Target, a DUF5063 domain-containing protein from Betaproteobacteria: MPRSEQRRSVAERFSLEARRFAAWADGSAAPPPLRAPIALRRVVALYAAALDLPQPWSEHVSHRREGEFDLSQRLAAVRERAAALPLQHYSEIFSPLVPADEPVVGDLADDLVDIYRDIATGLHLFDAGRIDDALWEWGFNFQAHWGEHASSAIRALHCYLAREDPSGLSSNT

Starting minibinder: MSPEEVIEAIKNSSRDERRMVKVMANSEEATEEQILYFLAMMAWRLGVDLDVDDLTEEDIERILEEFK

Structure prediction before any mutation:
């Protein structure tokens, strides 16, 4: 099996979860408003899919500059929708590895916006046929950026639901 | 834009962008093409005018070394 076909298949699978997350977050295909149990499920599904991404250090990436691509209206939409979530701020530590950082205040809306920006940027590349660039964008930023936002959001949403709405942590049966 | 201007833009960016650069700077397996791709995308994120094809190996090392 050629390596390019394998990488395309991986990119196609991730793009489905990425598109599902993006459409939910920016409201293009999801009912309003954003809700905590669904937010948890969307971020967990995206995180799990990202663990299947290849190593980001592919020689097949291109540094050619992308044409005009403006996310500002969609980022504003995500932030606006996230403002409806009952959880907004939470305690966290930027790096949990010892010796630990001092506590900071996490911001769930910013987490969703930061995740969305990286995901949508990769989708733009993917839709332009730049498969290796999309995989790199998603995979490197998972390691360096949006993955931390996702894991922080997951923990914050879980802790919120466990205290304030435990039925949100169970299946809808 | 000079290497010094790129360094200053990164220093004035958010913690997230500085962390991304630090991860790249400490990546021993990164190829030159991956580093150039990263710098081009970082410049795009920061709204700075950088042509990565104008950077020398020395320029790249200088930028990355600043953030190790």
């Amino acid at each position: 099996m050629p390596r390019s076909e394998q990488r395309r298949s991986v990119a196609e699978r991730f793009s489905l979860e990425a598109r599902r997350f993006a459409a939910w977050a920016d409201g293009s295909a999801a009912p309003p408003p954003l809700r905590a149990p669904i937010a948890l499920r969307r971020v967990v599904a995206l995180y799990a899919a990202a663990l299947d991404l290849p190593q980001p250090w592919s020689e097949h990436v291109s540094h050619r500059r992308e044409g005009e691509f403006d996310l500002s209206q969609r980022l504003a939409a995500v932030r606006e929708r996230a403002a409806a979530l009952p959880l907004q701020h939470y305690s966290e530590i930027f790096s949990p590895l010892v010796p630990a950082d001092e506590p900071v205040v996490g911001d769930l809306a910013d987490d969703l916006v930061d995740i969305y920006r990286d995901i949508a940027t990769g989708l733009h590349l993917f839709d332009a046929g730049r498969i290796d660039d999309a995989l790199w964008e998603w995979g490197f930023n998972f390691q360096a950026h949006w993955g931390e936002h996702a894991s922080s959001a997951i923990r914050a949403l879980h802790c919120y639901l466990a205290r304030e709405d435990p039925s949100g942590l169970s299946s809808n049966t | 834009m000079s290497p010094e201007e790129v360094i200053e833009a990164i220093k004035n960016s958010s913690r997230d962008e500085r962390r991304m650069v630090k991860v790249m700077a400490n990546s021993e397996e990164a190829t030159e093409e991956q580093i150039l791709y990263f710098l081009a995308m970082m410049a795009w994120r920061l709204g700075v005018d950088l042509d990565v094809d104008d950077l020398t190996e020395e320029d790249i090392e200088r930028i990355l070394e600043e953030f190790k």

All structures and binding effects here are model predictions, and experiments might show otherwise.

## Trial 1

M20T+D53Y replaced the binder's Met20 (helix 2), which lay against target Ala144 and His145, and loop residue Asp53, which hydrogen-bonded to target His63. With these mutations, the complex was predicted to be less stable. The variant could not be placed reliably; threonine may have been too short to replace methionine.

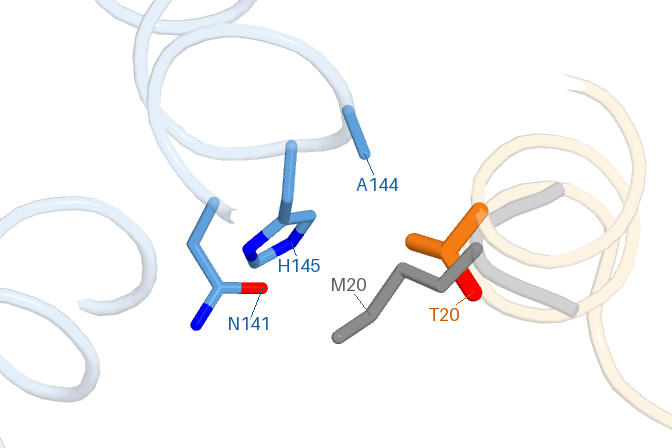
M20T near target Ala144 and His145, with the old side chain gray, the new one orange and target residues blue. These views use one predicted model apiece and draw its polar contacts as dashes; the text follows the consensus of the predictions, so the two can differ.

## Trial 2

A30M+E33R+D49H changed the binder's Ala30 (loop) and Glu33 (helix 3), which touched target Trp57 and Val61 respectively, and Asp49 (loop), which had no steady partner. The result was likely a poorer binder than the baseline. Its position was uncertain, leaving the cause unresolved.

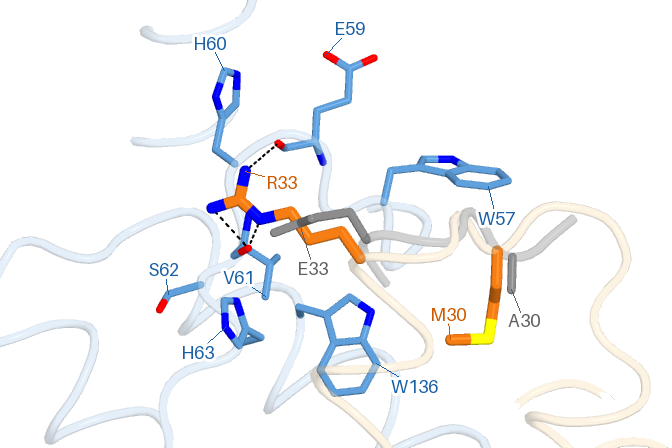
E33R and A30M near target Trp57 and Val61.

## Trial 3

Q34F+Y37S+F38W+M41H altered binder helix 3. Gln34 had hydrogen-bonded to the target backbone at Pro56 and Trp57, Tyr37 to target Glu137, and Phe38 had covered target Trp136 and Phe140; Met41 made only glancing contact. Predicted association deteriorated sharply. No dependable binding geometry emerged, perhaps because several anchors changed together.

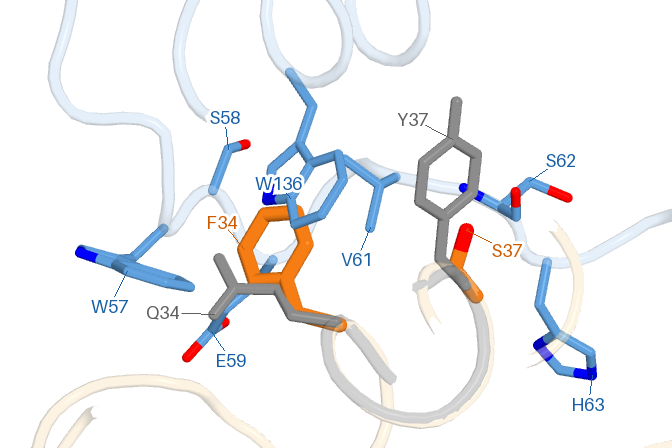
Y37S and Q34F, overlaid on the baseline pose, near target Trp57, Val61 and Trp136.

## Trial 4

D16Y+L50N+V52L replaced the binder's Asp16 (helix 2), hydrogen-bonded to target His145 and His149, and loop residues Leu50 and Val52, beside target Arg65 and His63. Engineered into the baseline, the mutations loosened modelled binding. Tyr16 rested against target Phe94 and both histidines without hydrogen bonds, and the binder loop lost His63. Either loss could have outweighed removing a negative charge near target Asp114.

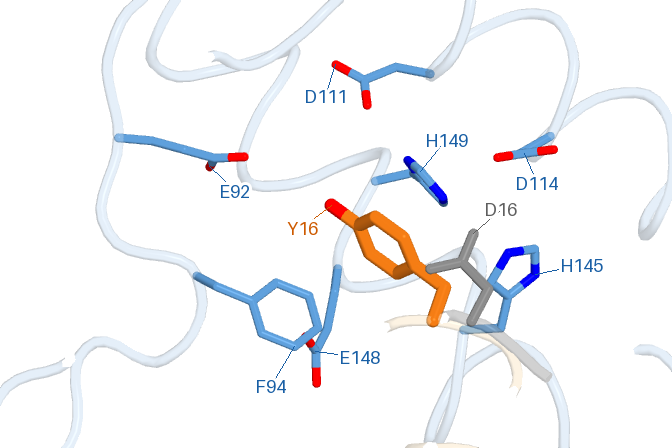
D16Y near target Phe94, His145 and His149.

## Trial 5

R15A+M24W+Y37P changed the binder's Tyr37 and two helix 2 residues: Arg15, against target Phe94, and Met24, against target Trp57, Trp136 and Phe140. Compared with the baseline, computed binding was judged far worse. The variant had no reliable placement; proline plausibly distorted helix 3 while removing the tyrosine's contacts.

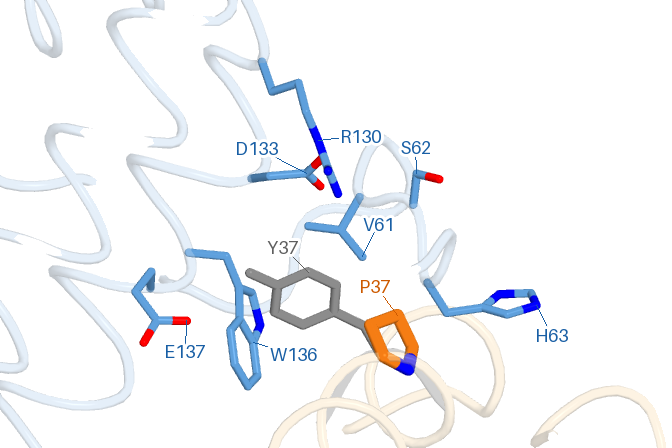
Y37P, overlaid on the baseline pose, near target Val61, Trp136 and Glu137.

## Trial 6

D16I+F38V replaced the binder's hydrogen-bond partner for target His145 and His149 and its ring against target Trp136 and Phe140. Calculations indicated that this disfavored complex formation. The geometry was uncertain, but isoleucine cannot make those bonds, and valine probably covered less aromatic surface.

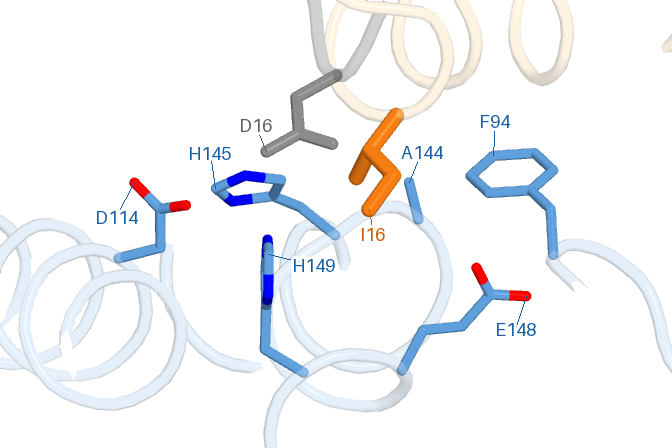
D16I near target Asp114, His145 and His149.

## Trial 7

E33A+A40S+M42L fell in binder helix 3, where Glu33 touched target Val61, Ala40 grazed target His63 and Met42 made no lasting contact. With these mutations, the complex was expected to be more stable, and the variant became the baseline. Ser40 met target Arg64, and binder Gln34 reached Val61 as Ala33 largely released it, although binder Asp53 lost its hydrogen bond. No mutation could be credited alone.

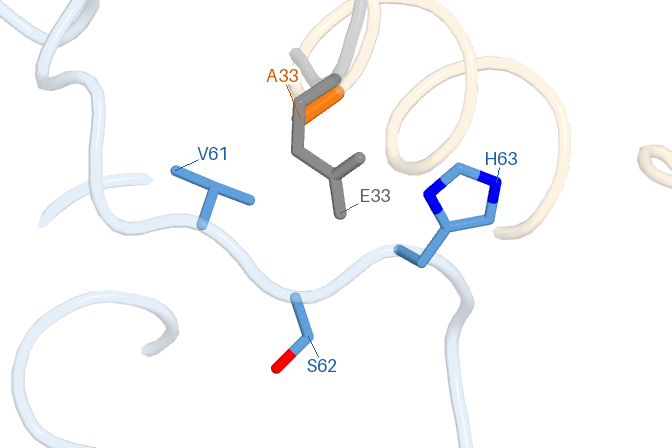
E33A near target Val61, Ser62 and His63.

## Trial 8

E17H+W44E+V48I+R62E changed the binder's Trp44 (helix 3), which brushed target Phe69 and Thr121, and three residues without steady contacts, in helix 2, a loop and helix 4. The variant was likely a better binder than the baseline and replaced it. Glu44 formed a salt bridge with target Arg65, which binder Met41 now also touched, and binder Tyr37 gained packing against target Asp133 and Glu137. The charge pair was a plausible cause, though never isolated.

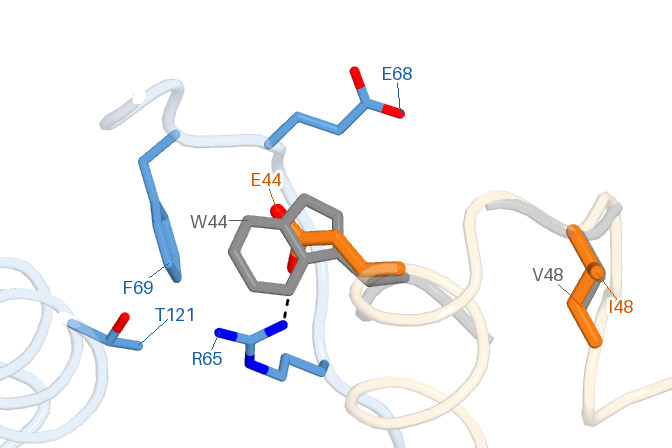
W44E and V48I with target Arg65, Phe69 and Thr121.

## Trial 9

R15K+S27R+F38K altered the binder's Arg15, loop residue Ser27 and Phe38, which respectively touched target Phe94, Trp57 and the Trp136–Phe140 pair. Modelled association deteriorated greatly. Lys15 kept Phe94, Arg27 hydrogen-bonded to target Gln143, and Lys38 bonded to target Glu137 and Asn141. These polar gains may not have repaid the cost of burying a charge against aromatic rings.

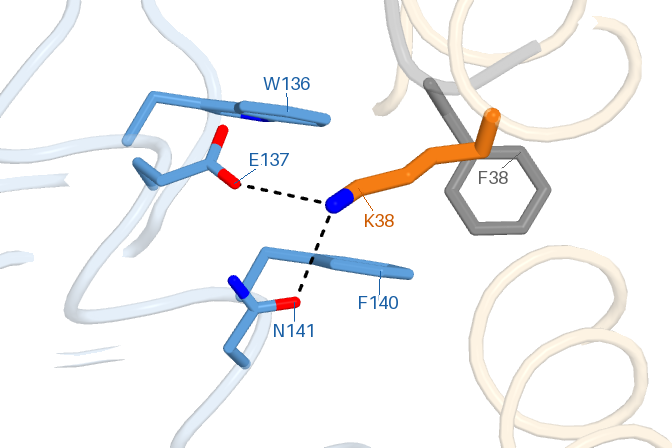
F38K near target Trp136, Glu137 and Phe140.

## Trial 10

S27G+Y37I replaced the binder's Ser27, beside target Trp57, and Tyr37, which spanned the target's Val61 loop and Trp136 helix. Introduced into the baseline, the pair greatly loosened predicted binding. Gly27 scarcely reached Trp57, and Ile37 retained only Val61 and Trp136. Losing the ring's breadth and its hydrogen bond to target Glu137 probably contributed.

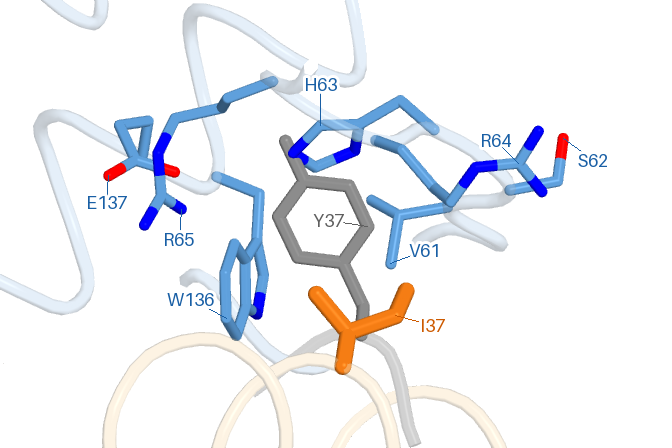
Y37I near target Val61, Trp136 and Glu137.

## Trial 11

S40E+M41L+D53N changed the binder's Ser40, against target Arg65; Met41, against target Arg65, Glu137 and Phe140; and Asp53, now bonded to target His63 and Arg64. Predicted binding was judged much worse than the baseline's. Glu40 gained a hydrogen bond to the Arg65 backbone, but Leu41 left Glu137 and Phe140 for target Trp136, and Asn53 lost its hydrogen bond and salt bridge. These losses may have dominated.

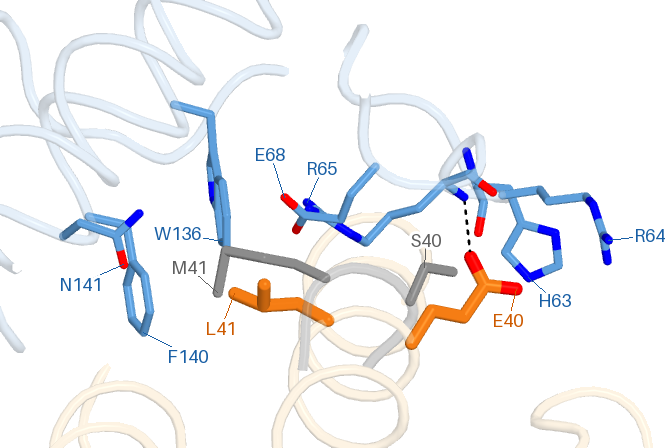
M41L and S40E near target Arg64, Arg65 and Trp136.

## Trial 12

D16T+M20K+Y37H+S40Q replaced the binder's Asp16 and Met20, both against target His145, and Tyr37 and Ser40, both against target Arg65. Calculations indicated that the set strongly disfavored complex formation. His37 kept the hydrogen bond to target Glu137 and Lys20 paired with target Asp118, but Thr16 made no hydrogen bonds to the target histidines. That loss, or the new charge against target Phe140, could explain the decline.

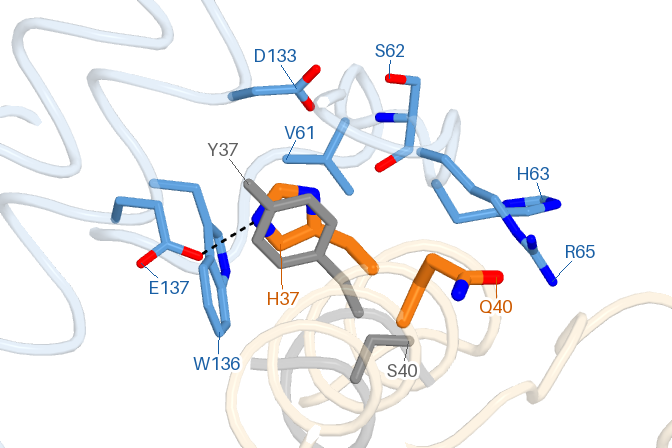
Y37H and S40Q near target Ser62, Arg65 and Glu137.

## Trial 13

Q34Y+V52M changed the binder's Gln34, hydrogen-bonded to the target backbone from Pro56 to Ser58, and Val52, which skimmed target Arg64. With these mutations, the complex was predicted to be far less stable. Tyr34 added packing but lost the Ser58 bond, while binder Met24, Tyr37 and Met41 each shed packing, suggesting that the bulky ring displaced its neighbors.

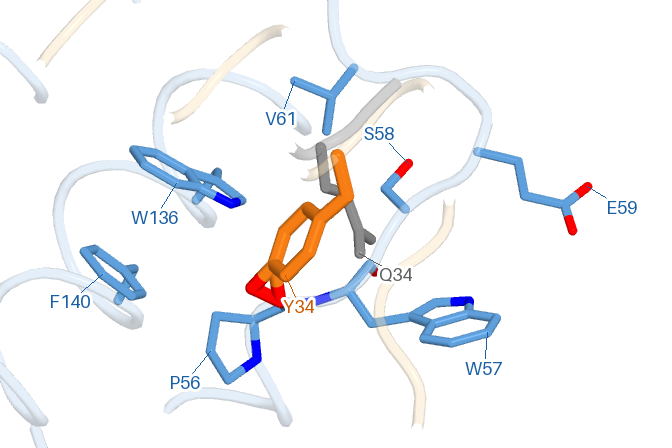
Q34Y near target Pro56, Trp57 and Ser58.

## Trial 14

V23A+E44D shortened the binder's Val23 (helix 2), against target Phe140 and Ala144, and Glu44, paired with target Arg65. The result was likely a much poorer binder than the baseline. Asp44 kept the salt bridge, whereas Ala23 lost Ala144 and binder Met20 and Met41 left Phe140. Thinner hydrophobic packing seemed the likelier cause.

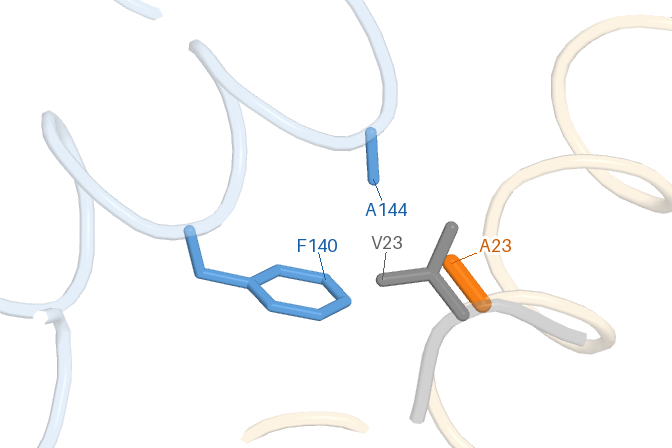
V23A near target Phe140 and Ala144.

## Trial 15

R15K+R19V+F38M+M41E altered the binder's helix 2 arginines, both against target Phe94, and Phe38 and Met41, both against target Phe140. Computed association deteriorated severely. Val19 lost a salt bridge to target Glu148, Met38 lost target Trp136, and Glu41 sat near target Glu137. Charge repulsion and reduced packing probably both contributed.

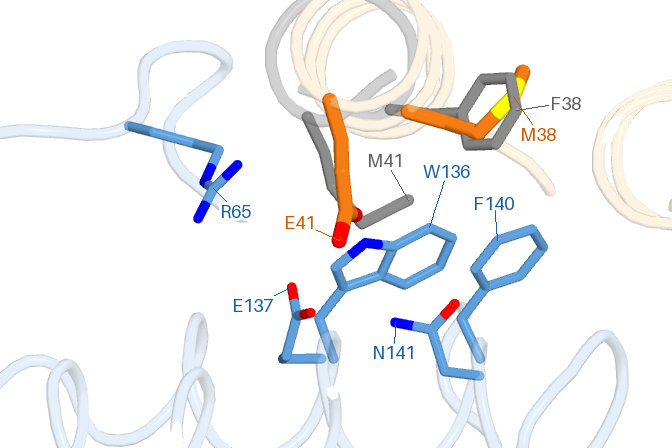
M41E and F38M near target Trp136, Glu137 and Phe140.

## Trial 16

R19L+M24V replaced the binder's Arg19, salt-bridged to target Glu148, and Met24, against target Trp57, Trp136 and Phe140. Engineered into the baseline, the pair tightened predicted binding and was retained. Leu19 only grazed target Ala144 and Glu148, and Val24 kept just Phe140, so the contacts did not explain the gain.

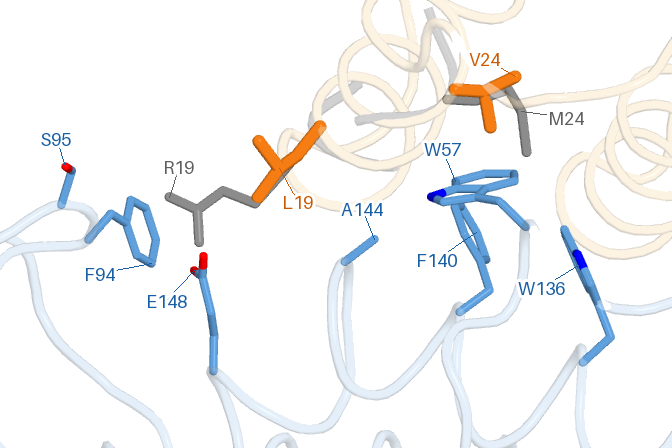
R19L and M24V near target Phe140, Ala144 and Glu148.

## Final design and target preferences

The best design combined the mutations of trials 7, 8 and 16 and was predicted to bind far better than the start, with a confidently modelled interface.

Final sequence: MSPEEVIEAIKNSSRDHRLMVKVVANSEEATEAQILYFLSMLAERLGIDLDVDDLTEEDIEEILEEFK

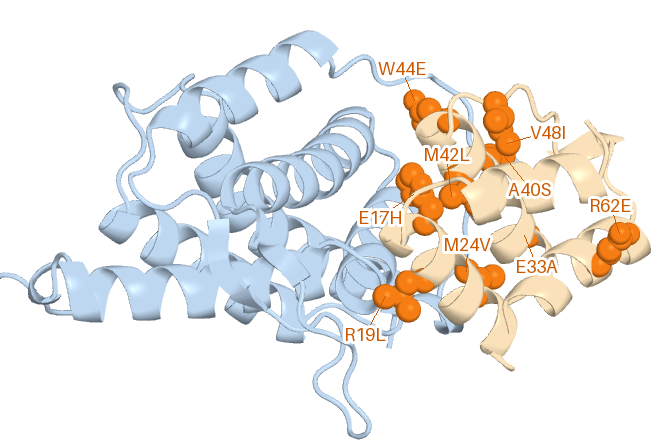
The final complex, with the target pale blue, the binder pale orange and side chains differing from the start as orange spheres.

The predictions favored a binder that covered the target's Trp136, Phe140 and Ala144 with hydrophobic side chains: Met20, Val23 and Val24 from helix 2, and Phe38 and Met41 from helix 3. Beside these, they favored a broad, hydrogen-bonding ring at binder position 37, where tyrosine reached target Glu137, and an amide at position 34, where glutamine met the target backbone around Trp57. At the edges, acidic binder residues suited the target: Asp16 for His145 and His149, Glu44 for Arg65, and Asp53 for His63 and Arg64.

The predictions disfavored variants that put charges at binder positions 20, 38 or 41, shortened Val23, placed an aromatic ring at 34, or replaced Asp16 or Tyr37. Because mutations always came in groups, these preferences remained inferences. Contacts alone were an incomplete guide: new salt bridges did not rescue variants with a charged hydrophobic center, while the binder's Arg19 bridge was dispensable alongside M24V.